# Side-chain variation in a helical minibinder against a bacterial ABM domain-containing protein

The starting design is an 87-residue minibinder that lays its first and fourth helices against a bacterial ABM domain-containing protein.

Target sequence: MIAVLFEAEAVPAAQQRYLALAAELSSGLAELPGFIQIERFQSLSTPGKILSLSWWEDESAVKNWRENREHQSAQEEGKSHIFSHYRIRVAQVMRDYSGPEGRHHV

Starting binder sequence: SDVEDDITAFEYIEYFLFQLAQMWDRISRNYSEDEVEDVVDLVMRELTRDPNSEFARFLRSPRNRRRMRRWARRIVRAMYREARRAR

The predicted pose of the binder on its target:
């Protein structure tokens, strides 16, 4: 499973417009192959900063292509140098589990 | 791969959406909802200001550019609908 993390900062009015657009376009995003879901968060410590967190299916082809090209990280390097106004990270989920409910009956 | 291209397209859809939201006060003063293509061109020009950026490189492909413009039109039309609701 792949996570896409989009971080960006905007003034309050732009944030509200962004969130309204996002809600209206959510059904269109579900048309994208491999898309699972998206949720958006506002930073508590940095007013005006939003995190867009989306989840994508982990395709064997994508994983195989990444492993064959593991020494090529130009995609993340280019993003960090070119896009100073926002940041995008694409990450592979290594572990996925929830809390230990009912673990202790004491 | 097709999955990697879809994720990359989504990254730039989010970027366009965010950039449009930031530019909206200027756009709404100078463009009407009949001028969707002009608004798309304006925002796309802002996003490709650096011709060597990852976004500008992505758009060198005619397939990627057509796909992004279809989404950009949907987003701009959605913004005009949202602006009408807020009145």
């Amino acid at each position: 499973m792949i996570a896409v993390l989009f971080e960006a900062e905007a003034v309050p009015a732009a944030q509200q417009r962004y969130l309204a657009l996002a809600a209206e376009l959510s059904s269109g995003l579900a048309e994208l192959p491999g898309f699972i879901q998206i949720e958006r968060f506002q930073s508590l410590s940095t007013p005006g900063k939003i995190l867009s967190l989306s989840w994508w299916e982990d395709e064997s082809a994508v994983k195989n292509w990444r492993e064959n090209r593991e020494h090529q990280s130009a995609q993340e390097e280019g993003k960090s140098h070119i896009f100073s106004h926002y940041r995008i990270r694409v990450a592979q989920v290594m572990r996925d589990y929830s809390g230990p409910e009912g673990r202790h009956h004491v | 791969s097709d999955v990697e291209d879809d994720i990359t397209a989504f990254e730039y859809i989010e970027y366009f959406l965010f950039q449009l939201a930031q530019m909206w006060d200027r756009i709404s003063r100078n463009y009407s909802e009949d001028e969707v293509e002009d608004v798309v061109d304006l925002v796309m020009r802002e996003l490709t200001r650096d011709p060597n950026s990852e976004f500008a490189r992505f758009l060198r492909s005619p397939r990627n550019r057509r796909r992004m413009r279809r989404w950009a039109r949907r987003i701009v039309r959605a913004m005009y609908r949202e602006a009408r609701r807020a009145r």

Helix 1 spans the target's strands and an adjoining helix, presenting the hydrophobic Ile7, Phe10, Leu17 and Phe18 alongside the acidic Glu14 and Asp25. Helix 4 follows the target from Arg17 to Leu32, combining nonpolar packing with salt bridges.

All structures and binding effects described here are predicted by computation, with no experimental measurement behind them. Each candidate mutates the binder and is compared with the reference, the best design so far, which is initially the starting design.

## Glutamate in place of Asp25, lysine in place of Met79

With glutamate at 25 and lysine at 79, the modelled interaction gets weaker. Both original residues engage target Arg17, Asp25 through a salt bridge and Met79 through packing that extends to target Leu21. The candidate cannot be placed reliably. Lysine may repel the arginine, or the longer acid may fit poorly.

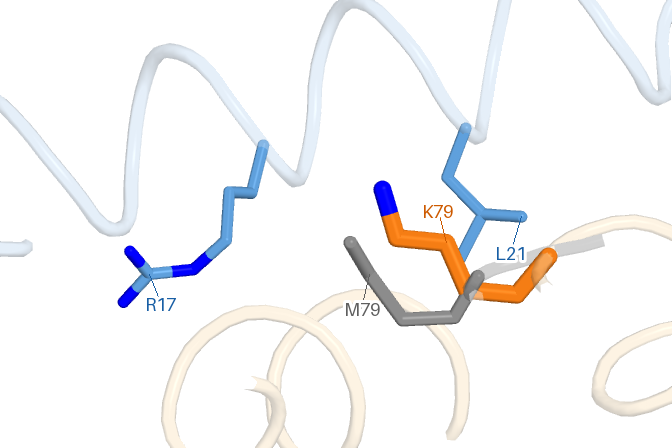
Lysine in place of Met79 beside target Arg17 and Leu21, with the old side chain gray, the new one orange and the target blue. Throughout, dashed lines are the polar contacts of just the one model drawn; the text counts only contacts that most of the models share.

## Proline in place of Glu54

Proline at 54 leaves predicted affinity about the same. Neither residue holds a steady target contact from this site in helix 3, which may explain why even a residue that often disturbs helices is tolerated.

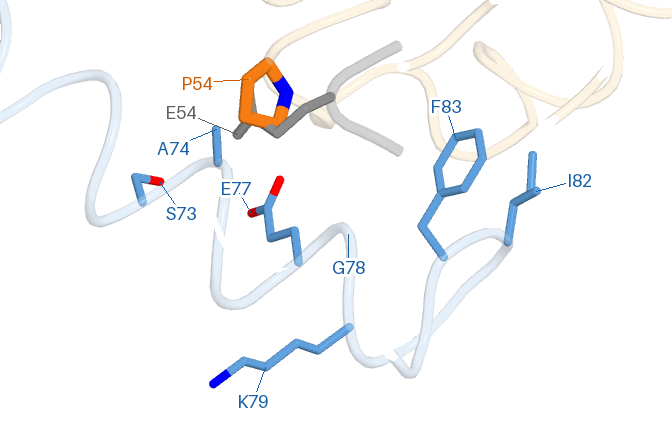
Proline in place of Glu54, with target Ser73, Glu77 and Ile82.

## Methionine in place of Ala21, tryptophan in place of Glu82

The candidate carrying Met21 and Trp82 underperforms in silico. In the reference, Ala21 nestles against target Arg17 and Tyr18, while Glu82 meets target Ala20. Both replacements are larger, so crowding is plausible, but no dependable complex emerges and neither mutation is tested alone.

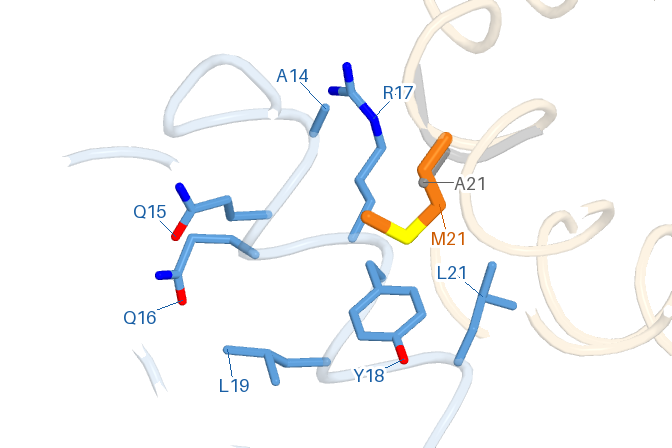
Methionine in place of Ala21, laid onto the reference pose near target Ala14, Arg17 and Tyr18.

## Aspartate in place of Glu14, leucine in place of Arg67

Predicted affinity is lower with aspartate at 14 and leucine at 67. Glu14 ordinarily lies against target Phe6, hydrogen-bonds to target Tyr18 and pairs with target Arg40, whereas Arg67 only grazes target Leu32. The new arrangement is uncertain, but an acid shorter by one carbon may be unable to reach both polar partners.

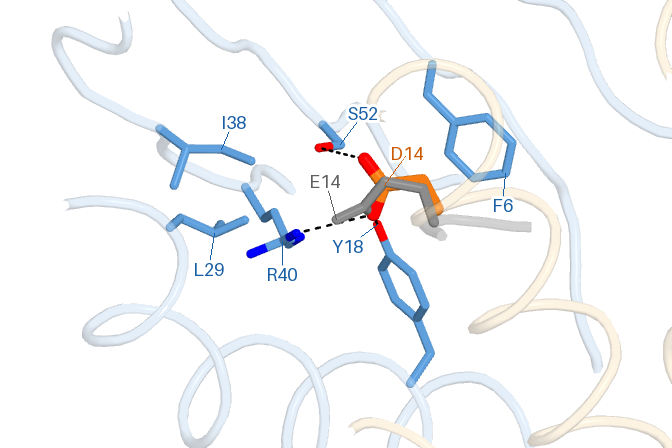
Aspartate in place of Glu14 among target Phe6, Tyr18 and Arg40.

## Glutamate in place of Ala21

Glutamate at 21 makes the modelled interaction much weaker. Alanine packs against target Arg17 and Tyr18, close enough for a backbone hydrogen bond to the arginine. No convincing binding mode is found for the candidate. Although an acid near an arginine looks attractive, the likely problem is too little room for a long, charged side chain.

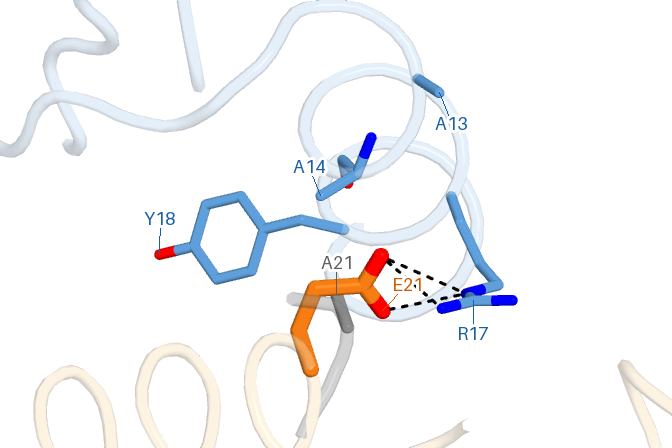
Glutamate in place of Ala21 beside target Ala14, Arg17 and Tyr18.

## Phenylalanine in place of Leu17, glutamate in place of Ala21

Combining Phe17 with Glu21 gives a candidate that underperforms in silico. The original Leu17 rests on target Tyr18 and Leu21, one helical turn from binder Ala21. Glutamate alone could account for the loss, and without a trustworthy pose the ring's contribution remains unclear.

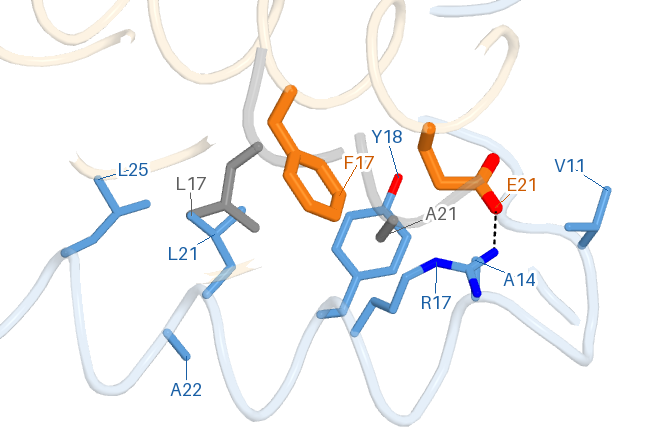
Phenylalanine in place of Leu17 and glutamate in place of Ala21, with target Arg17, Tyr18 and Leu21.

## Valine in place of Phe18, tyrosine in place of Arg81

Valine at 18 and tyrosine at 81 leave the modelled interaction essentially unchanged. Valine keeps target Phe6 and Tyr18 as partners, gives up target Ala8 and Ala10, and adds target Tyr86. Tyr81 loses the salt bridge to target Glu24. Gains elsewhere, including a hydrogen bond from binder Glu14 to target Ser52, may offset the losses.

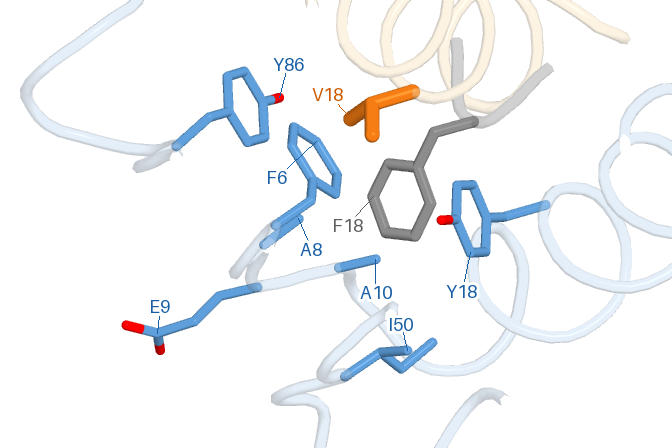
Valine in place of Phe18 among target Phe6, Ala8, Tyr18 and Tyr86.

## Glutamate in place of Arg67

The Glu67 candidate performs on a par with the reference in silico. Arginine scarcely reaches target Leu32, and glutamate has no lasting contact, so charge at this peripheral site seems unimportant. This also points toward Asp14 as the likelier liability in its earlier pairing with Leu67.

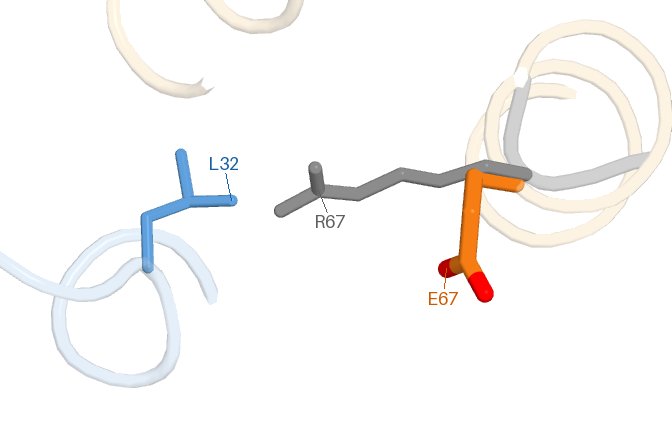
Glutamate in place of Arg67, with target Leu32.

## Arginine in place of Ser1

Predicted affinity hardly moves with arginine at position 1. The terminal serine only brushes target Val62, and arginine finds no stable partner. Binder Val3 also loses its contact with target Glu59, apparently at little cost.

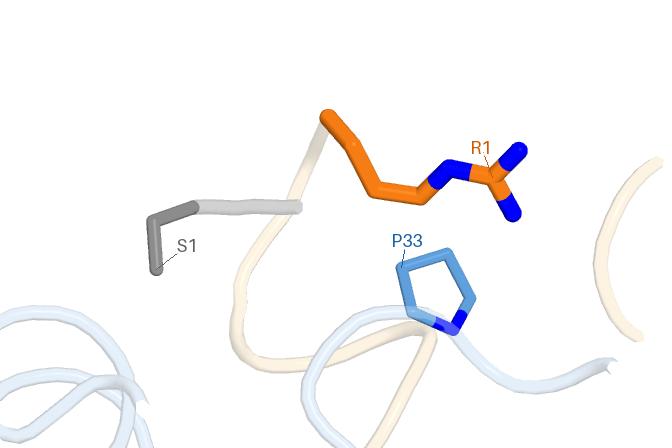
Arginine in place of Ser1 near target Pro33, with the old binder laid onto the new pose.

## Leucine in place of Tyr15, histidine in place of Arg81

Together, Leu15 and His81 roughly match the reference in silico. Leucine retains packing against target Tyr86 and trades target Phe83 for Phe6. Histidine replaces the salt bridge to target Glu24 with a hydrogen bond. Each seems to offer a comparable substitute for the original interaction.

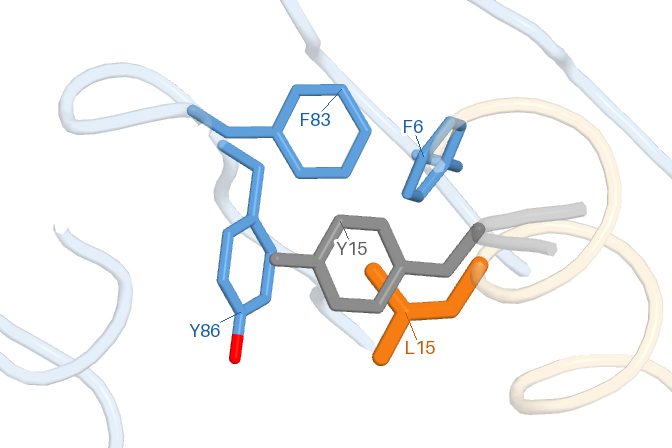
Leucine in place of Tyr15 beside target Phe6, Phe83 and Tyr86.

## Tyrosine in place of Leu17, threonine in place of Asp50

The modelled interaction gets weaker with tyrosine at 17 and threonine at 50. Asp50, in a loop, makes only glancing contact with target Ile82, while Leu17 sits against target Tyr18 and Leu21. A bulky ring with a polar hydroxyl may suit that patch poorly, although the candidate's placement is unresolved and the two effects cannot be separated.

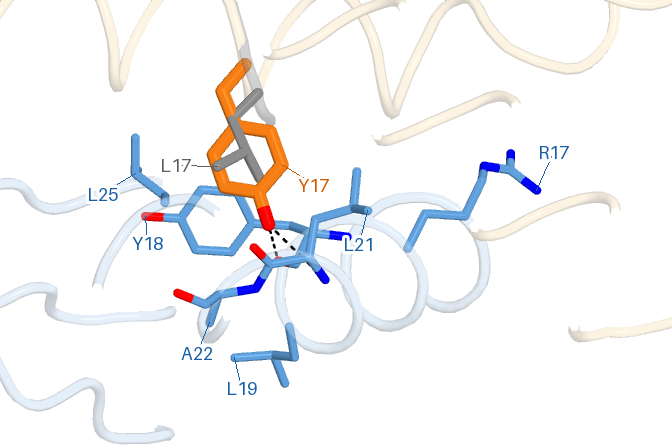
Tyrosine in place of Leu17 near target Tyr18, Leu21 and Leu25.

## Valine in place of Ile75, methionine in place of Glu82

Valine at 75 with methionine at 82 yields similar predicted affinity. These helix 4 positions keep their respective contacts with target Leu25 and Ala20, and both gain target Leu21. Methionine also removes a like charge near target Glu24. Helix 1, however, loses packing against target Ile2, Val4 and Glu59, which may cancel any benefit.

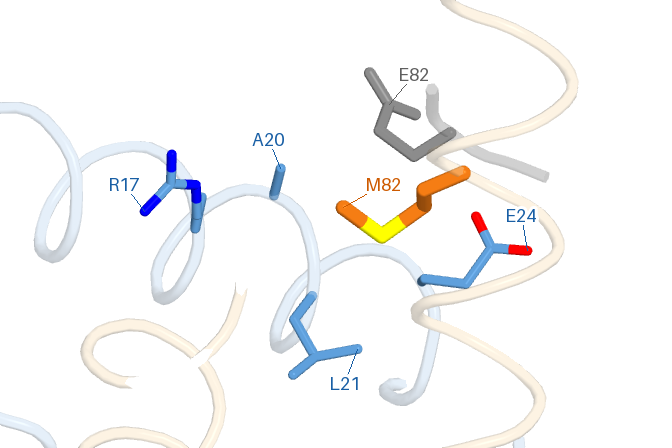
Methionine in place of Glu82 beside target Ala20, Leu21 and Glu24.

## Glutamate in place of Trp24, arginine in place of Glu54

Introducing Glu24 and Arg54 into the binder makes little difference to the modelled interaction. Glutamate preserves tryptophan's packing against target Arg17 and adds a salt bridge, while Arg54 reaches target Glu76. Further contacts form with target Ile82 and Phe83, but binder Met79 loses target Arg17. The contacts do not clearly explain why these additions bring no gain.

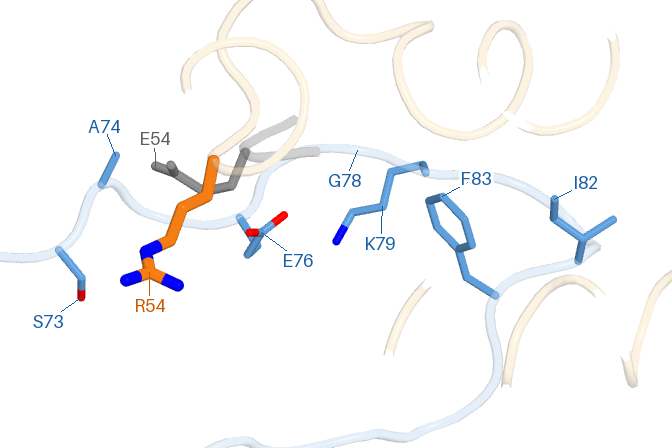
Arginine in place of Glu54, with target Glu76, Ile82 and Phe83.

## Alanine in place of Asp6

With alanine at 6, predicted affinity is much higher. Aspartate, near the start of helix 1, touches target Pro33. Alanine packs against both target Leu32 and Pro33, and binder Asp2 now meets that proline too. This nonpolar loop probably prefers a methyl group to a carboxylate, which is costly to strip of water, and alanine may also steady the helix. The candidate becomes the reference.

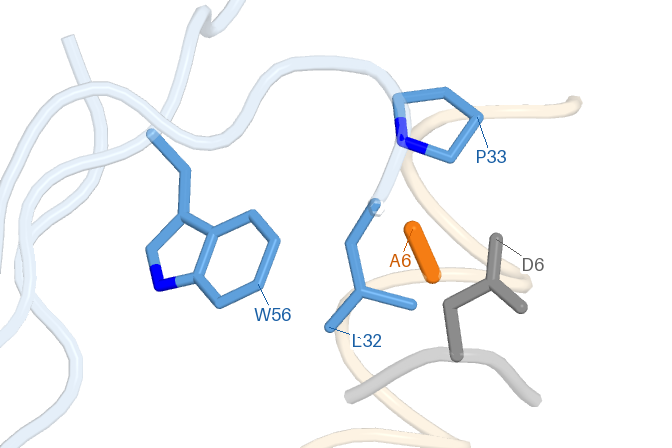
Alanine in place of Asp6 beside target Leu32, Pro33 and Trp56.

## Glutamine in place of Glu54, isoleucine in place of Glu82

Adding Gln54 and Ile82 produces a candidate that outperforms the Ala6 reference in silico. Position 54 gives up faint contacts with target Gln72 and Gln75, while isoleucine extends the packing at 82 from target Ala20 to Leu21 as well. Better hydrophobic coverage is a plausible cause, though neither mutation is isolated and Met82 made similar contacts in a neutral pairing. Both mutations are carried forward.

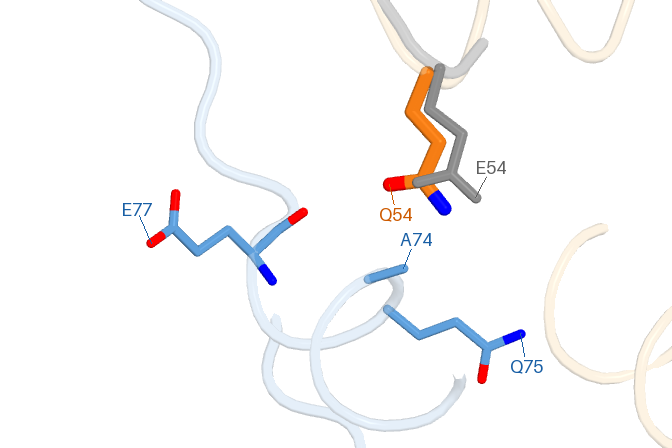
Glutamine in place of Glu54 near target Ala74, Gln75 and Glu77, with the old binder laid onto the new pose.

## Methionine in place of Arg85

Methionine at 85 has no appreciable effect on predicted affinity. The salt bridge to target Glu24 disappears, and methionine forms no steady contact of its own. The bridge may be dispensable because binder Arg81 can pair with the same glutamate. The reference keeps Arg85.

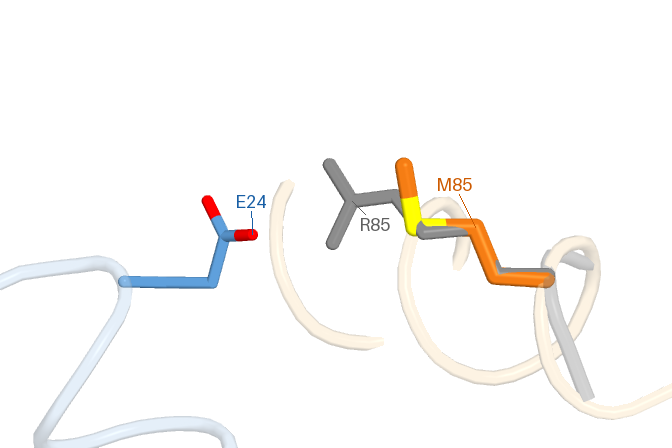
Methionine in place of Arg85, with target Glu24.

## Leucine in place of Ala9, methionine in place of Tyr15

The modelled interaction gets stronger with leucine at 9 and methionine at 15. Ala9 has no steady partner, whereas leucine just reaches target Leu32, which binder Phe10 now also contacts. Methionine keeps target Tyr86 and exchanges target Phe83 for Ile88. Its flexibility may suit the strand surface, but either mutation could drive the gain, and both enter the reference.

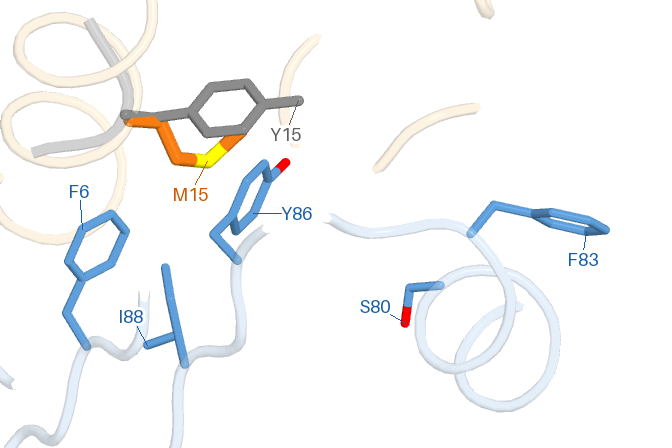
Methionine in place of Tyr15 among target Phe83, Tyr86 and Ile88.

## Methionine in place of Phe10 and of Gln22

Methionines at 10 and 22 leave the candidate about level with the reference in silico. On the target, Phe10 contacts Val4, Leu29, Leu32, Ile38, Ser54 and Trp56, of which methionine retains only Leu29 and Trp56. Met22 swaps marginal contacts with target Ala14 and Arg17 for packing against target Ser84. Whether this compensates is unclear, and neither mutation is kept.

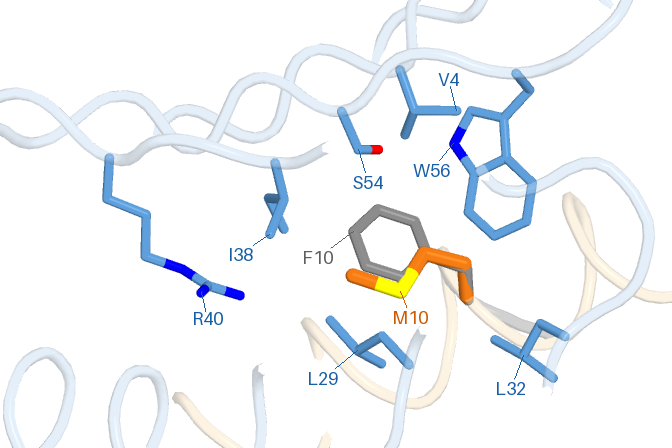
Methionine in place of Phe10 among target Val4, Leu29, Ile38 and Trp56.

## The resulting design and the target's preferences

The best design overall carries Ala6, Leu9, Met15, Gln54 and Ile82. It far outperforms the starting design in silico, and its interface is predicted with confidence.

Final binder sequence: SDVEDAITLFEYIEMFLFQLAQMWDRISRNYSEDEVEDVVDLVMRELTRDPNSQFARFLRSPRNRRRMRRWARRIVRAMYRIARRAR

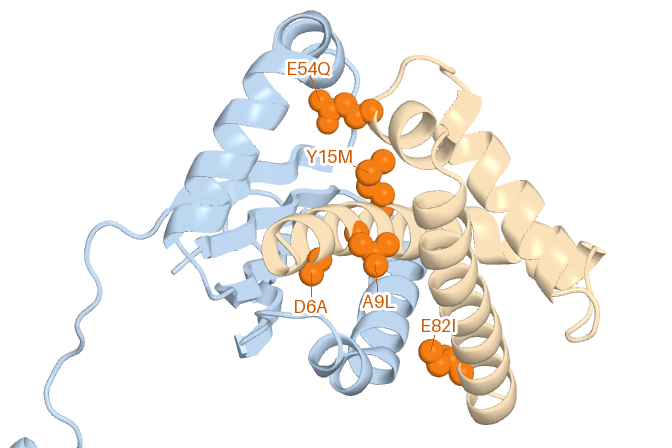
The final complex, with the target pale blue, the binder pale orange and side chains that differ from the start as orange spheres.

The predictions favor a largely hydrophobic face on helix 1, where Ile7, Phe10, Met15 and Phe18 cover the target's strands and Leu17 meets the neighboring helix. Positions 10, 15 and 18 accept other nonpolar residues in the pairings examined. The clearest single gain comes from a small, uncharged side chain at 6, facing target Leu32 and Pro33. On helix 4, Trp71, Ile75, Met79 and Ile82 continue the nonpolar surface.

The favored designs also keep alanine at 21, glutamate at 14 for target Tyr18 and Arg40, and aspartate at 25 for target Arg17. Either salt bridge to target Glu24 appears replaceable, and binder positions 1, 54 and 67 are permissive.

Above all, the predictions argue against glutamate at binder position 21. With less certainty, because the mutations come in pairs, they also disfavor methionine at 21 together with tryptophan at 82, aromatic rings at 17, a shorter acid at 14, and lysine at 79 alongside glutamate at 25.